Q: The target is a bacterial CHY-type domain-containing protein: MEKVYGFLVDNQGRCQHYHTDLDIIANRCQICNKLYSCFKCHDENELHSFEGFDFNSNKLSVMCCVCGQEFSYKIYSELTNCPSCKSAFNPRCKLHKNIYTKATN

The starting antibody Fv, numbered sequentially along each chain, is: VH: EVQLVESGGGLVQPGGSLRLSCAASGFSISSSGIHWVRQAPGKGLEWVASIIARGSLIYYADSVKGRFTISADTSKNTAYLQMNSLRAEDTAVYYCARDNKGLLGTWDYWGQGTLVTVSS VL: DIQMTQSPSSLSASVGDRVTITCRASQSIGILLAWYQQKPGKAPKLLIYSASNLQSGVPSRFSGSRSGTDFTLTISSLQPEDFATYYCQQLAGLPDTFGQGTKVEIK

In silico complex, binder last:
Amino acid sequence: MEKVYGFLVDNQGRCQHYHTDLDIIANRCQICNKLYSCFKCHDENELHSFEGFDFNSNKLSVMCCVCGQEFSYKIYSELTNCPSCKSAFNPRCKLHKNIYTKATN
Amino acid sequence: EVQLVESGGGLVQPGGSLRLSCAASGFSISSSGIHWVRQAPGKGLEWVASIIARGSLIYYADSVKGRFTISADTSKNTAYLQMNSLRAEDTAVYYCARDNKGLLGTWDYWGQGTLVTVSS
Amino acid sequence: DIQMTQSPSSLSASVGDRVTITCRASQSIGILLAWYQQKPGKAPKLLIYSASNLQSGVPSRFSGSRSGTDFTLTISSLQPEDFATYYCQQLAGLPDTFGQGTKVEIK
């Protein structure tokens, strides 16, 4: 499973900022190419701001930290659960679409 | 090449036990989920049990809960299905399959199956 | 449980025919549907994953499509080696349910 960065409180991607049972997703920053547990962890640990990929990109920019399944953000946006391990995702995390992806014109 | 080989099937009386093995080669079972599916004679496919995330996640069909136990030995690259308190309705060919994260968890390789017959 | 209603249960067709098999899910499953081919005495073989993606090594005459909770497997020009039983599987929720199968017979 790819390494997840951040101020982690467990092995499943929960961090100091977000740690409900459903907070199991990590997102990739395009600039540093690292998976972070959340954008706050990223911005507190890096010298640049989090920058996601284009929403329609096929790049694997989201990971389920329970089992290591990766997706594009567009595919992730259609999921309520991990297709491999069936762990439920936090539906409120999708409210951060504008942080974890960049708009295309 | 990816391969799965089931073994351990046979004839057993009702109430008996069998242990099925799913020996994997060409990939590590620590990196994939392993799933057991059964097919009764002339019938369709029925999911039985899954072992995922190196055994931290284990799931059973309601029809086998409490009777079957799935496990894995990563040093032997083998998954197991311990079947206890067997019933006539457990008679089937048992397949194991791996999932593939590159295919969004779809099961891309299956073994050839092992026959379990539960009969008096 | 998510029910997968597959139709028809069997069909007969000639070589060269267009064949269509459908699965309907009892609730939304997104794109998390696979199609398998099973020949007598053999294990299932993956044909289509994520509703419409062709598995490597599968002939291009096979295709999959989705409309809401209705999923379709199409064989554009049936070949003699396509005589088999076909199953759909949903991967959206446990139990990972299969359709009951469609037996395709060549006339």

A: Every structure and outcome here is computed, and none has experimental confirmation.

Q: True or false: light-chain G30A+G93K weakens predicted binding.

A: False, predicted binding becomes much stronger, and this variant is now the reference. Neither glycine holds a steady contact. Ala30 in CDR-L1 packs against target Glu78, while Lys93 in CDR-L3 grazes target Asn81. Replacing glycines may also steady the loops, but neither mutation can be credited alone.

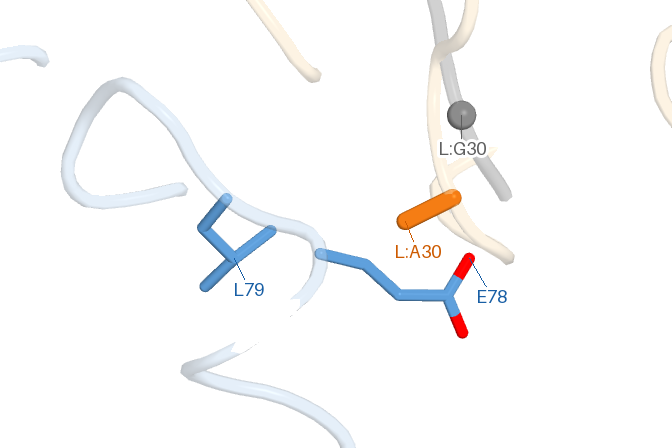
Light-chain G30A near target Glu78 and Leu79, with the old side chain gray, the new one orange and target residues blue. Each close-up shows one of several predicted models, with close polar atoms joined by dashes; the discussion ignores those that don't recur across predictions.

Q: Does heavy-chain L57F + light-chain A30D reduce predicted affinity?

A: Yes, it seems to fall sharply. In the reference, Leu57 in CDR-H2 rests on target Cys85 and Ala30 on target Glu78; the variant cannot be placed reliably. Aspartate may repel Glu78, though the two mutations' effects are not separated.

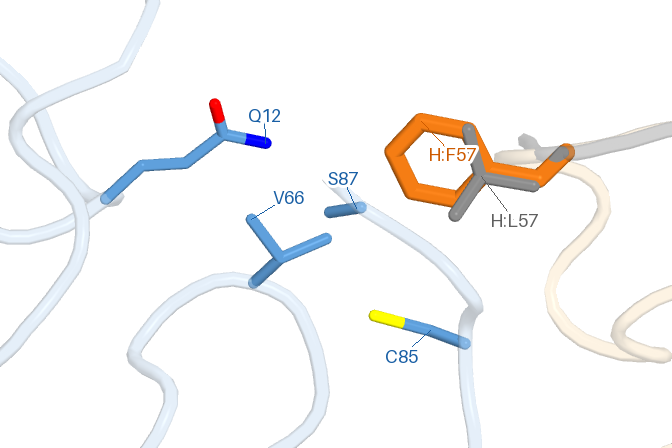
Heavy-chain L57F, overlaid on the earlier design's pose, near target Val66 and Cys85.

Q: Label heavy-chain K101G + light-chain L91N as a predicted gain, loss or neutral.

A: A large loss. Lys101 in CDR-H3 lies along target Cys67, Gly68 and Gln69, its backbone hydrogen-bonding to Gln69. Glycine only brushes target Gln69 and Ser84. Asn91 in CDR-L3 keeps leucine's backbone hydrogen bond to target Lys86, so the visible damage is at 101, despite new contacts elsewhere.

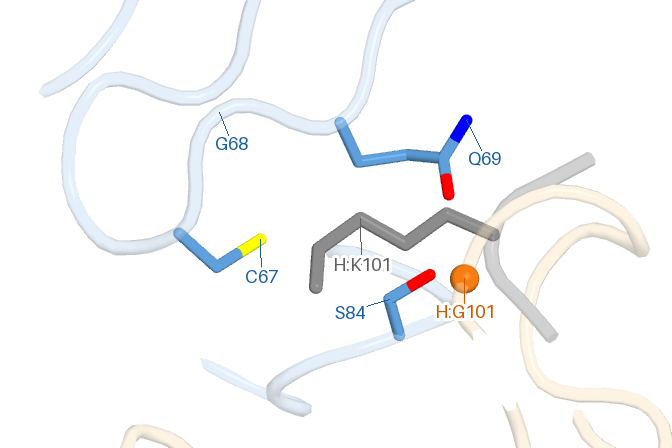
Heavy-chain K101G near target Cys67, Gly68, Gln69 and Ser84.

Q: Is predicted binding gained or reduced with heavy-chain L57S+L104S?

A: Greatly reduced, with no dependable pose. Leu57 covers target Cys85, and Leu104 in CDR-H3 meets target Phe71 on a strand. Small, polar serines probably cannot replace that hydrophobic packing.

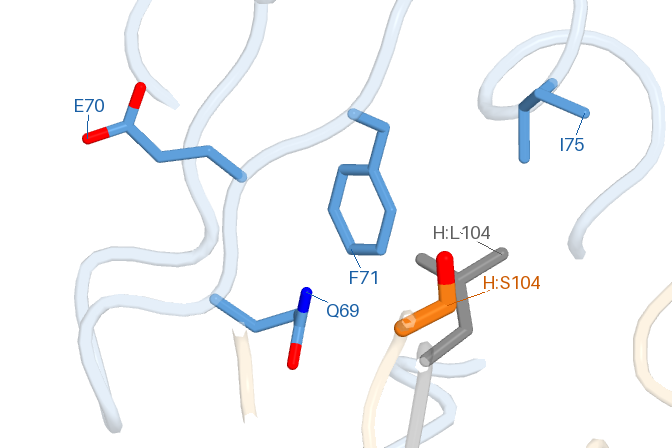
Heavy-chain L104S near target Phe71 and Ile75.

Q: With heavy-chain I52R+Y59E, would the binder be expected to hold on more firmly?

A: No, far less firmly. In CDR-H2, Ile52 contacts target Cys85, while Tyr59 hydrogen-bonds to the Cys85 backbone and leans on target Lys86. Glu59 keeps neither contact. Arg52 bonds to the target's Ser84 backbone and packs against Cys85 and Lys86, but brings positive charge close to that lysine, a likely penalty.

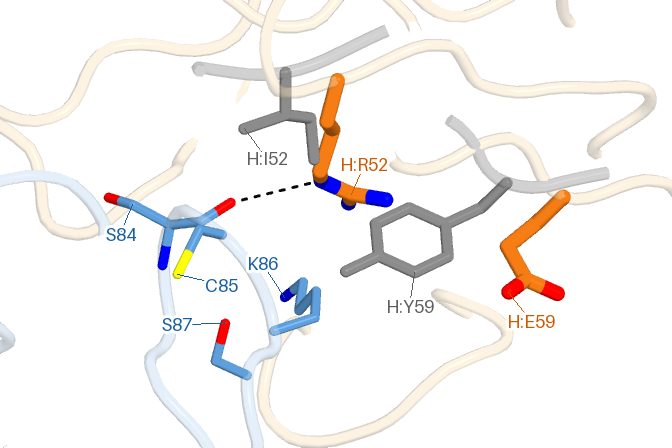
Heavy-chain I52R+Y59E near target Ser84, Cys85 and Lys86.

Q: How does heavy-chain I52T+L104V rank against the reference in predicted binding?

A: Far below it. The original residues pack against target Cys85 and Phe71, respectively. Both replacements are smaller and may fill those sites poorly, but the modelled complex is too uncertain to show this.

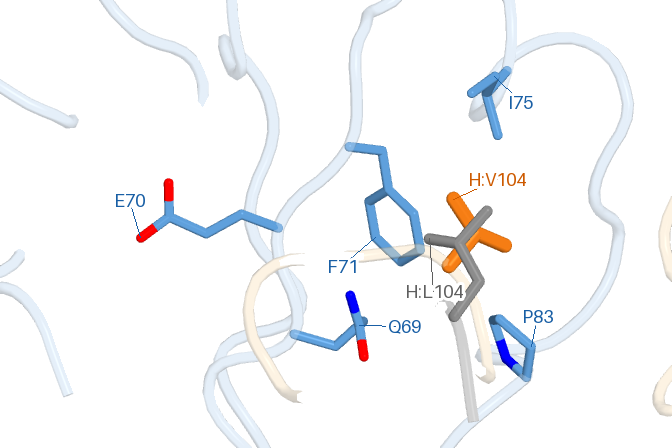
Heavy-chain L104V near target Phe71, Ile75 and Pro83.

Q: True or false: light-chain D96E weakens predicted binding.

A: False; it barely shifts, and Asp96 stays. This CDR-L3 residue forms a salt bridge with target Lys86. Glutamate preserves the bridge and adds packing, suggesting that either acid's length is acceptable.

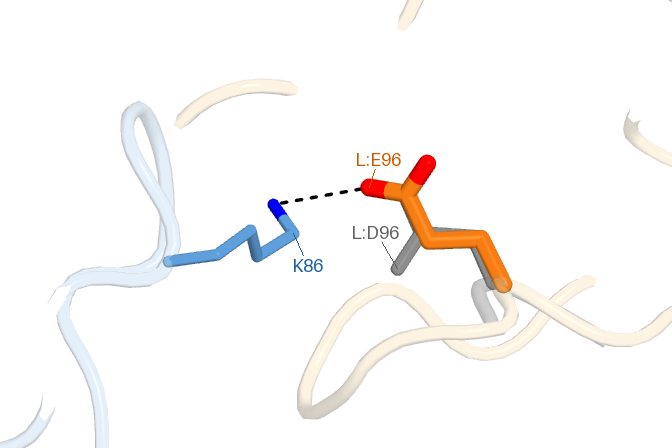
Light-chain D96E beside target Lys86.

Q: Does heavy-chain L104V + light-chain L94Y reduce predicted affinity?

A: Yes, it appears to drop steeply. Val104 retains target Phe71 and adds Ile75 and Pro83. Tyr94 in CDR-L3 keeps leucine's contact with target Lys86, adding Cys85 and a hydrogen bond to the Ser84 backbone. However, heavy-chain Leu57, Tyr59 and Lys101 lose their packing on Cys85, Lys86 and Cys67, respectively. The new contacts may come at the expense of more useful ones.

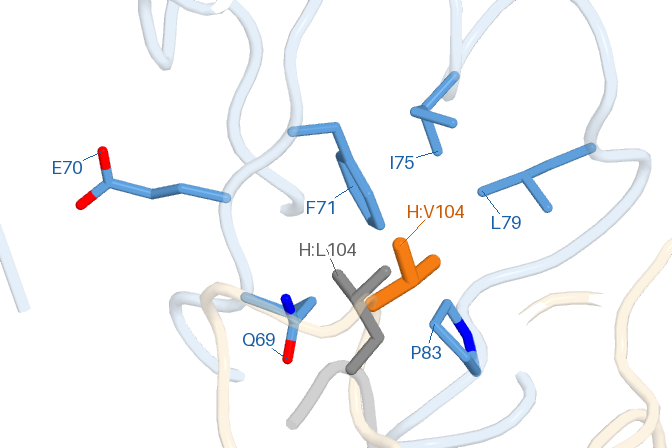
Heavy-chain L104V among target Phe71, Ile75 and Pro83.

Q: Is heavy-chain L57Y a predicted gain, loss or neutral?

A: A loss. Tyrosine settles against target Val66 and gives up leucine's contact with Cys85. Covering that cysteine may be what matters here.

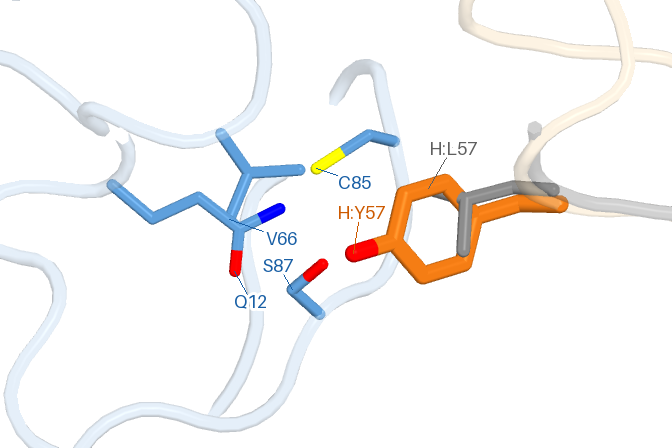
Heavy-chain L57Y near target Val66 and Cys85.

Q: Is predicted binding gained or reduced with light-chain D96L?

A: Heavily reduced. The salt bridge to target Lys86 disappears, and leucine hardly reaches that residue. Since glutamate is tolerated, negative charge looks like the requirement.

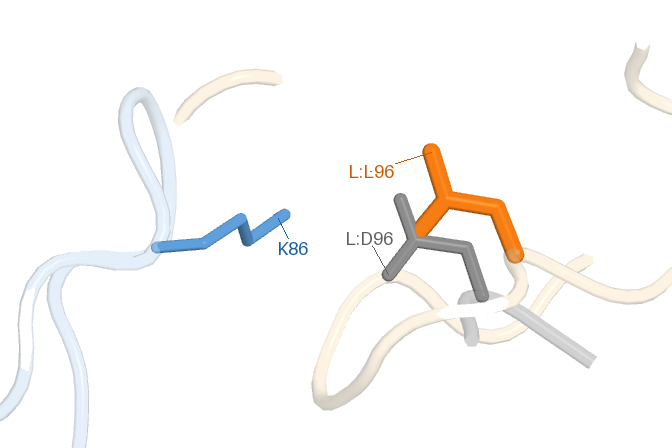
Light-chain D96L beside target Lys86.

Q: Would heavy-chain K101R + light-chain K93Q be expected to grip more firmly?

A: No, less firmly. Arg101 keeps the backbone hydrogen bond to target Gln69 but trades packing on Cys67 and Gly68 for Ser84. Gln93, like lysine, only skims the target around Asn81. Preserving the charge at 101 does not preserve its fit, though either mutation could be responsible.

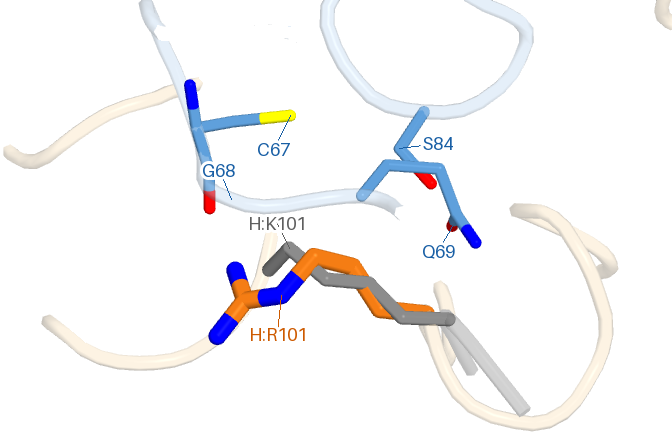
Heavy-chain K101R near target Cys67, Gly68, Gln69 and Ser84.

Q: Where does heavy-chain K101L + light-chain K93G rank in predicted binding?

A: Far below the reference, with no trustworthy pose. Branched leucine may not follow lysine's path along target Cys67 to Gln69, and glycine removes the side chain near target Asn81, perhaps loosening CDR-L3.

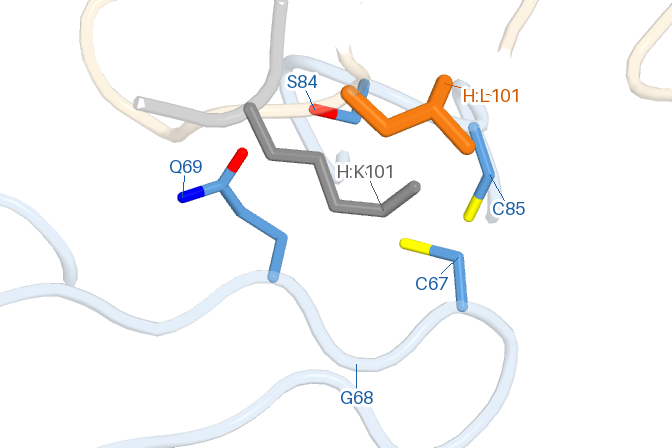
Heavy-chain K101L, overlaid on the earlier design's pose, near target Cys67, Gly68 and Gln69.

Q: True or false: heavy-chain Y59W + light-chain A30H weakens predicted binding.

A: True, it becomes much weaker, and the pose is unresolved. Tryptophan lacks the hydroxyl that Tyr59 can offer the target's Cys85 backbone, and histidine may crowd the spot where Ala30 meets target Glu78.

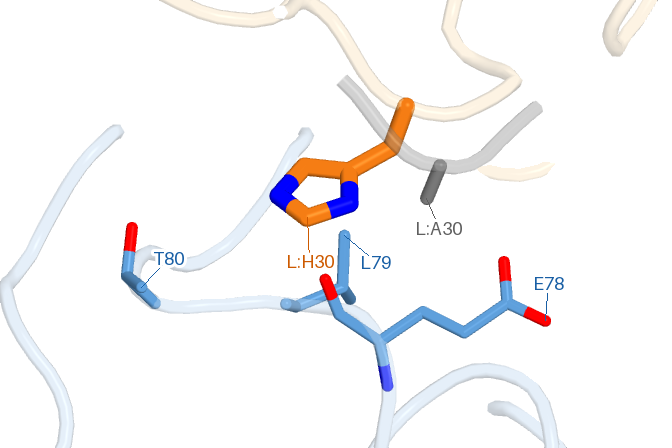
Light-chain A30H near target Glu78, Leu79 and Thr80.

Q: Does light-chain L32V reduce predicted affinity?

A: No, it seems to increase, and this variant becomes the reference. Leu32 in CDR-L1 contacts target Leu79 and Pro83. Valine keeps Pro83, while light-chain Ala30 picks up Leu79. The shorter hydrophobic side chain may let the loop sit closer.

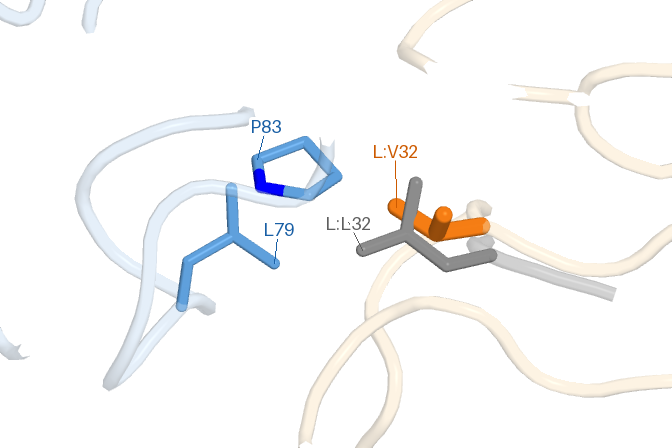
Light-chain L32V near target Leu79 and Pro83.

Q: Label light-chain L94E as a predicted gain, loss or neutral.

A: A loss. Both side chains pack against target Lys86, so the contacts don't explain it. Glutamate gains no salt bridge, and may pay for burying its charge near light-chain Asp96.

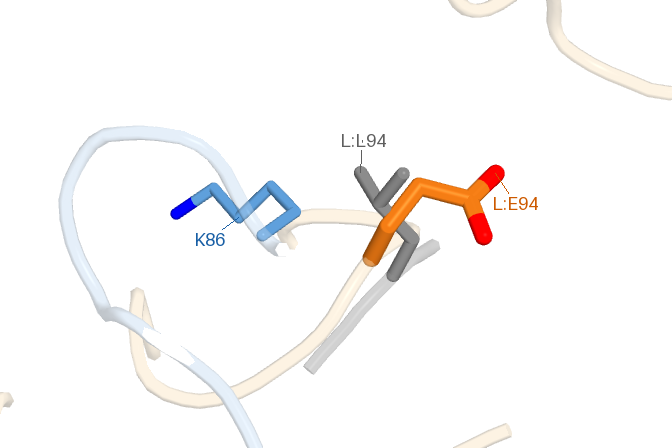
Light-chain L94E beside target Lys86.

Q: Is predicted binding gained or reduced with heavy-chain L57F+G105P?

A: Gained, making this the new reference. Phe57 keeps target Cys85 and extends over Val66 and Cys67. Where Gly105 only grazes the target, proline rests on its Pro83 and may stiffen CDR-H3.

The interface also rearranges. Heavy-chain Ile52 leaves Cys85, Lys101 loses Cys67, and the backbone hydrogen bond to Gln69 passes from Lys101 to Leu103. Heavy-chain Leu104 packs against Phe71, and light-chain Ser28 bonds to the Glu78 backbone. Neither mutation is isolated, but this casts more suspicion on A30D in the earlier pairing with L57F.

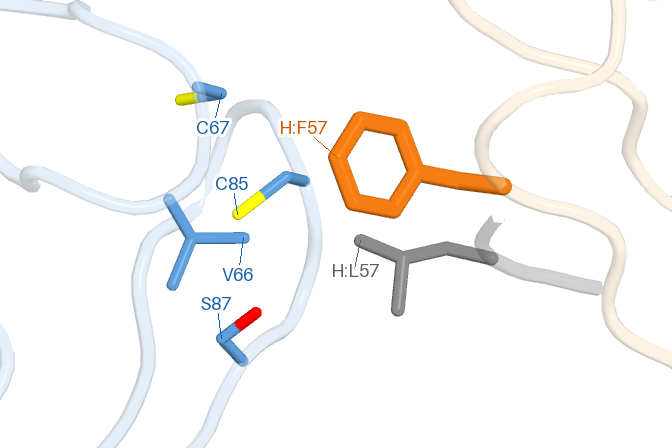
Heavy-chain L57F near target Val66, Cys67 and Cys85.

Q: Would light-chain I29W+L91I be expected to hold the target more firmly?

A: No, much less firmly, and no convincing pose emerges. Ile29 in CDR-L1 is only lightly in touch with target Glu78 and Leu79, while Leu91 bonds to target Lys86 through its backbone. Bulky tryptophan or beta-branched isoleucine could distort these loops.

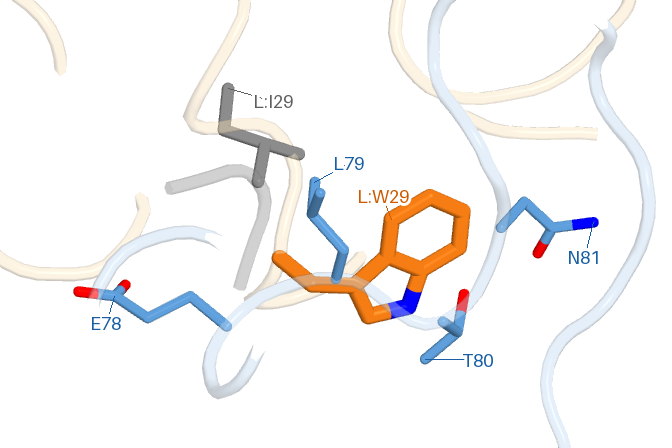
Light-chain I29W near target Glu78, Leu79, Thr80 and Asn81.

Q: How does heavy-chain L103R+L104I rank in predicted binding?

A: Below the reference. Arg103 in CDR-H3 preserves leucine's packing on target Leu60 and its backbone hydrogen bond to Gln69. Ile104 loses target Phe71, hinting that shape matters as well as hydrophobicity, although the added charge at 103 could contribute.

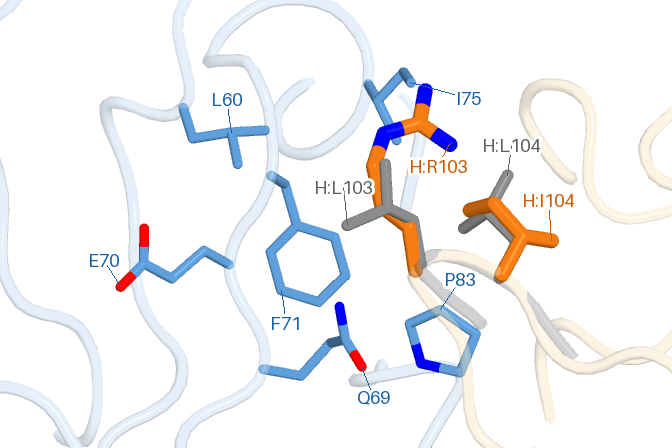
Heavy-chain L103R+L104I near target Leu60, Gln69 and Phe71.

Q: Which design is best overall?

A: The one carrying heavy-chain L57F+G105P and light-chain G30A+L32V+G93K. It has a confidently modelled interface and is predicted to bind far better than the start. Its sequence is: VH: EVQLVESGGGLVQPGGSLRLSCAASGFSISSSGIHWVRQAPGKGLEWVASIIARGSFIYYADSVKGRFTISADTSKNTAYLQMNSLRAEDTAVYYCARDNKGLLPTWDYWGQGTLVTVSS VL: DIQMTQSPSSLSASVGDRVTITCRASQSIAIVLAWYQQKPGKAPKLLIYSASNLQSGVPSRFSGSRSGTDFTLTISSLQPEDFATYYCQQLAKLPDTFGQGTKVEIK

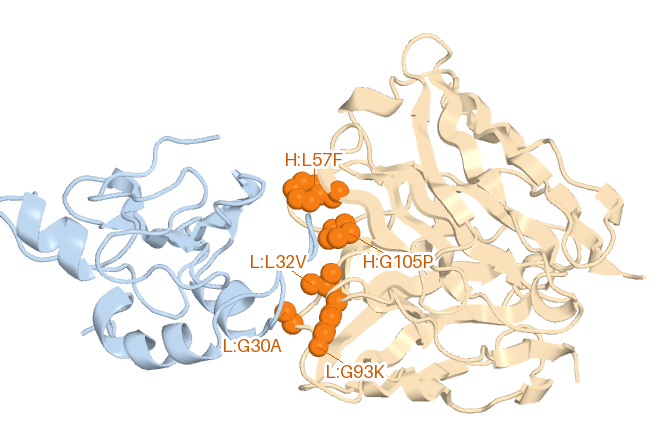
The final complex, with the target pale blue, the binder pale orange and side chains that differ from the start as orange spheres.

Q: What does this target want from a binder?

A: The predictions favor close attention to target Cys85 and Lys86. Cys85 takes hydrophobic cover from heavy-chain Phe57 and a hydrogen bond to its backbone from Tyr59. Lys86 wants an acid at light-chain 96, supported by packing from Leu94 and the backbone of Leu91.

Around target Glu78 to Pro83, they favor compact nonpolar residues: light-chain Ala30 and Val32, and heavy-chain Pro105. Light-chain Ser28 and framework Arg66 give Glu78 polar partners, and Lys93 lies against Asn81. Heavy-chain Leu103 and Leu104 cover target Leu60 and Phe71, with the Leu103 backbone bonding to Gln69.

The clearest predicted liabilities are removing the acid at light-chain 96, adding one at 94, and putting tyrosine at heavy-chain 57. Evidence from paired mutations also argues against replacing heavy-chain Ile52, Tyr59, Lys101 or Leu104, placing like charges near target Glu78 or Lys86, and adding bulk at light-chain 29 or 30.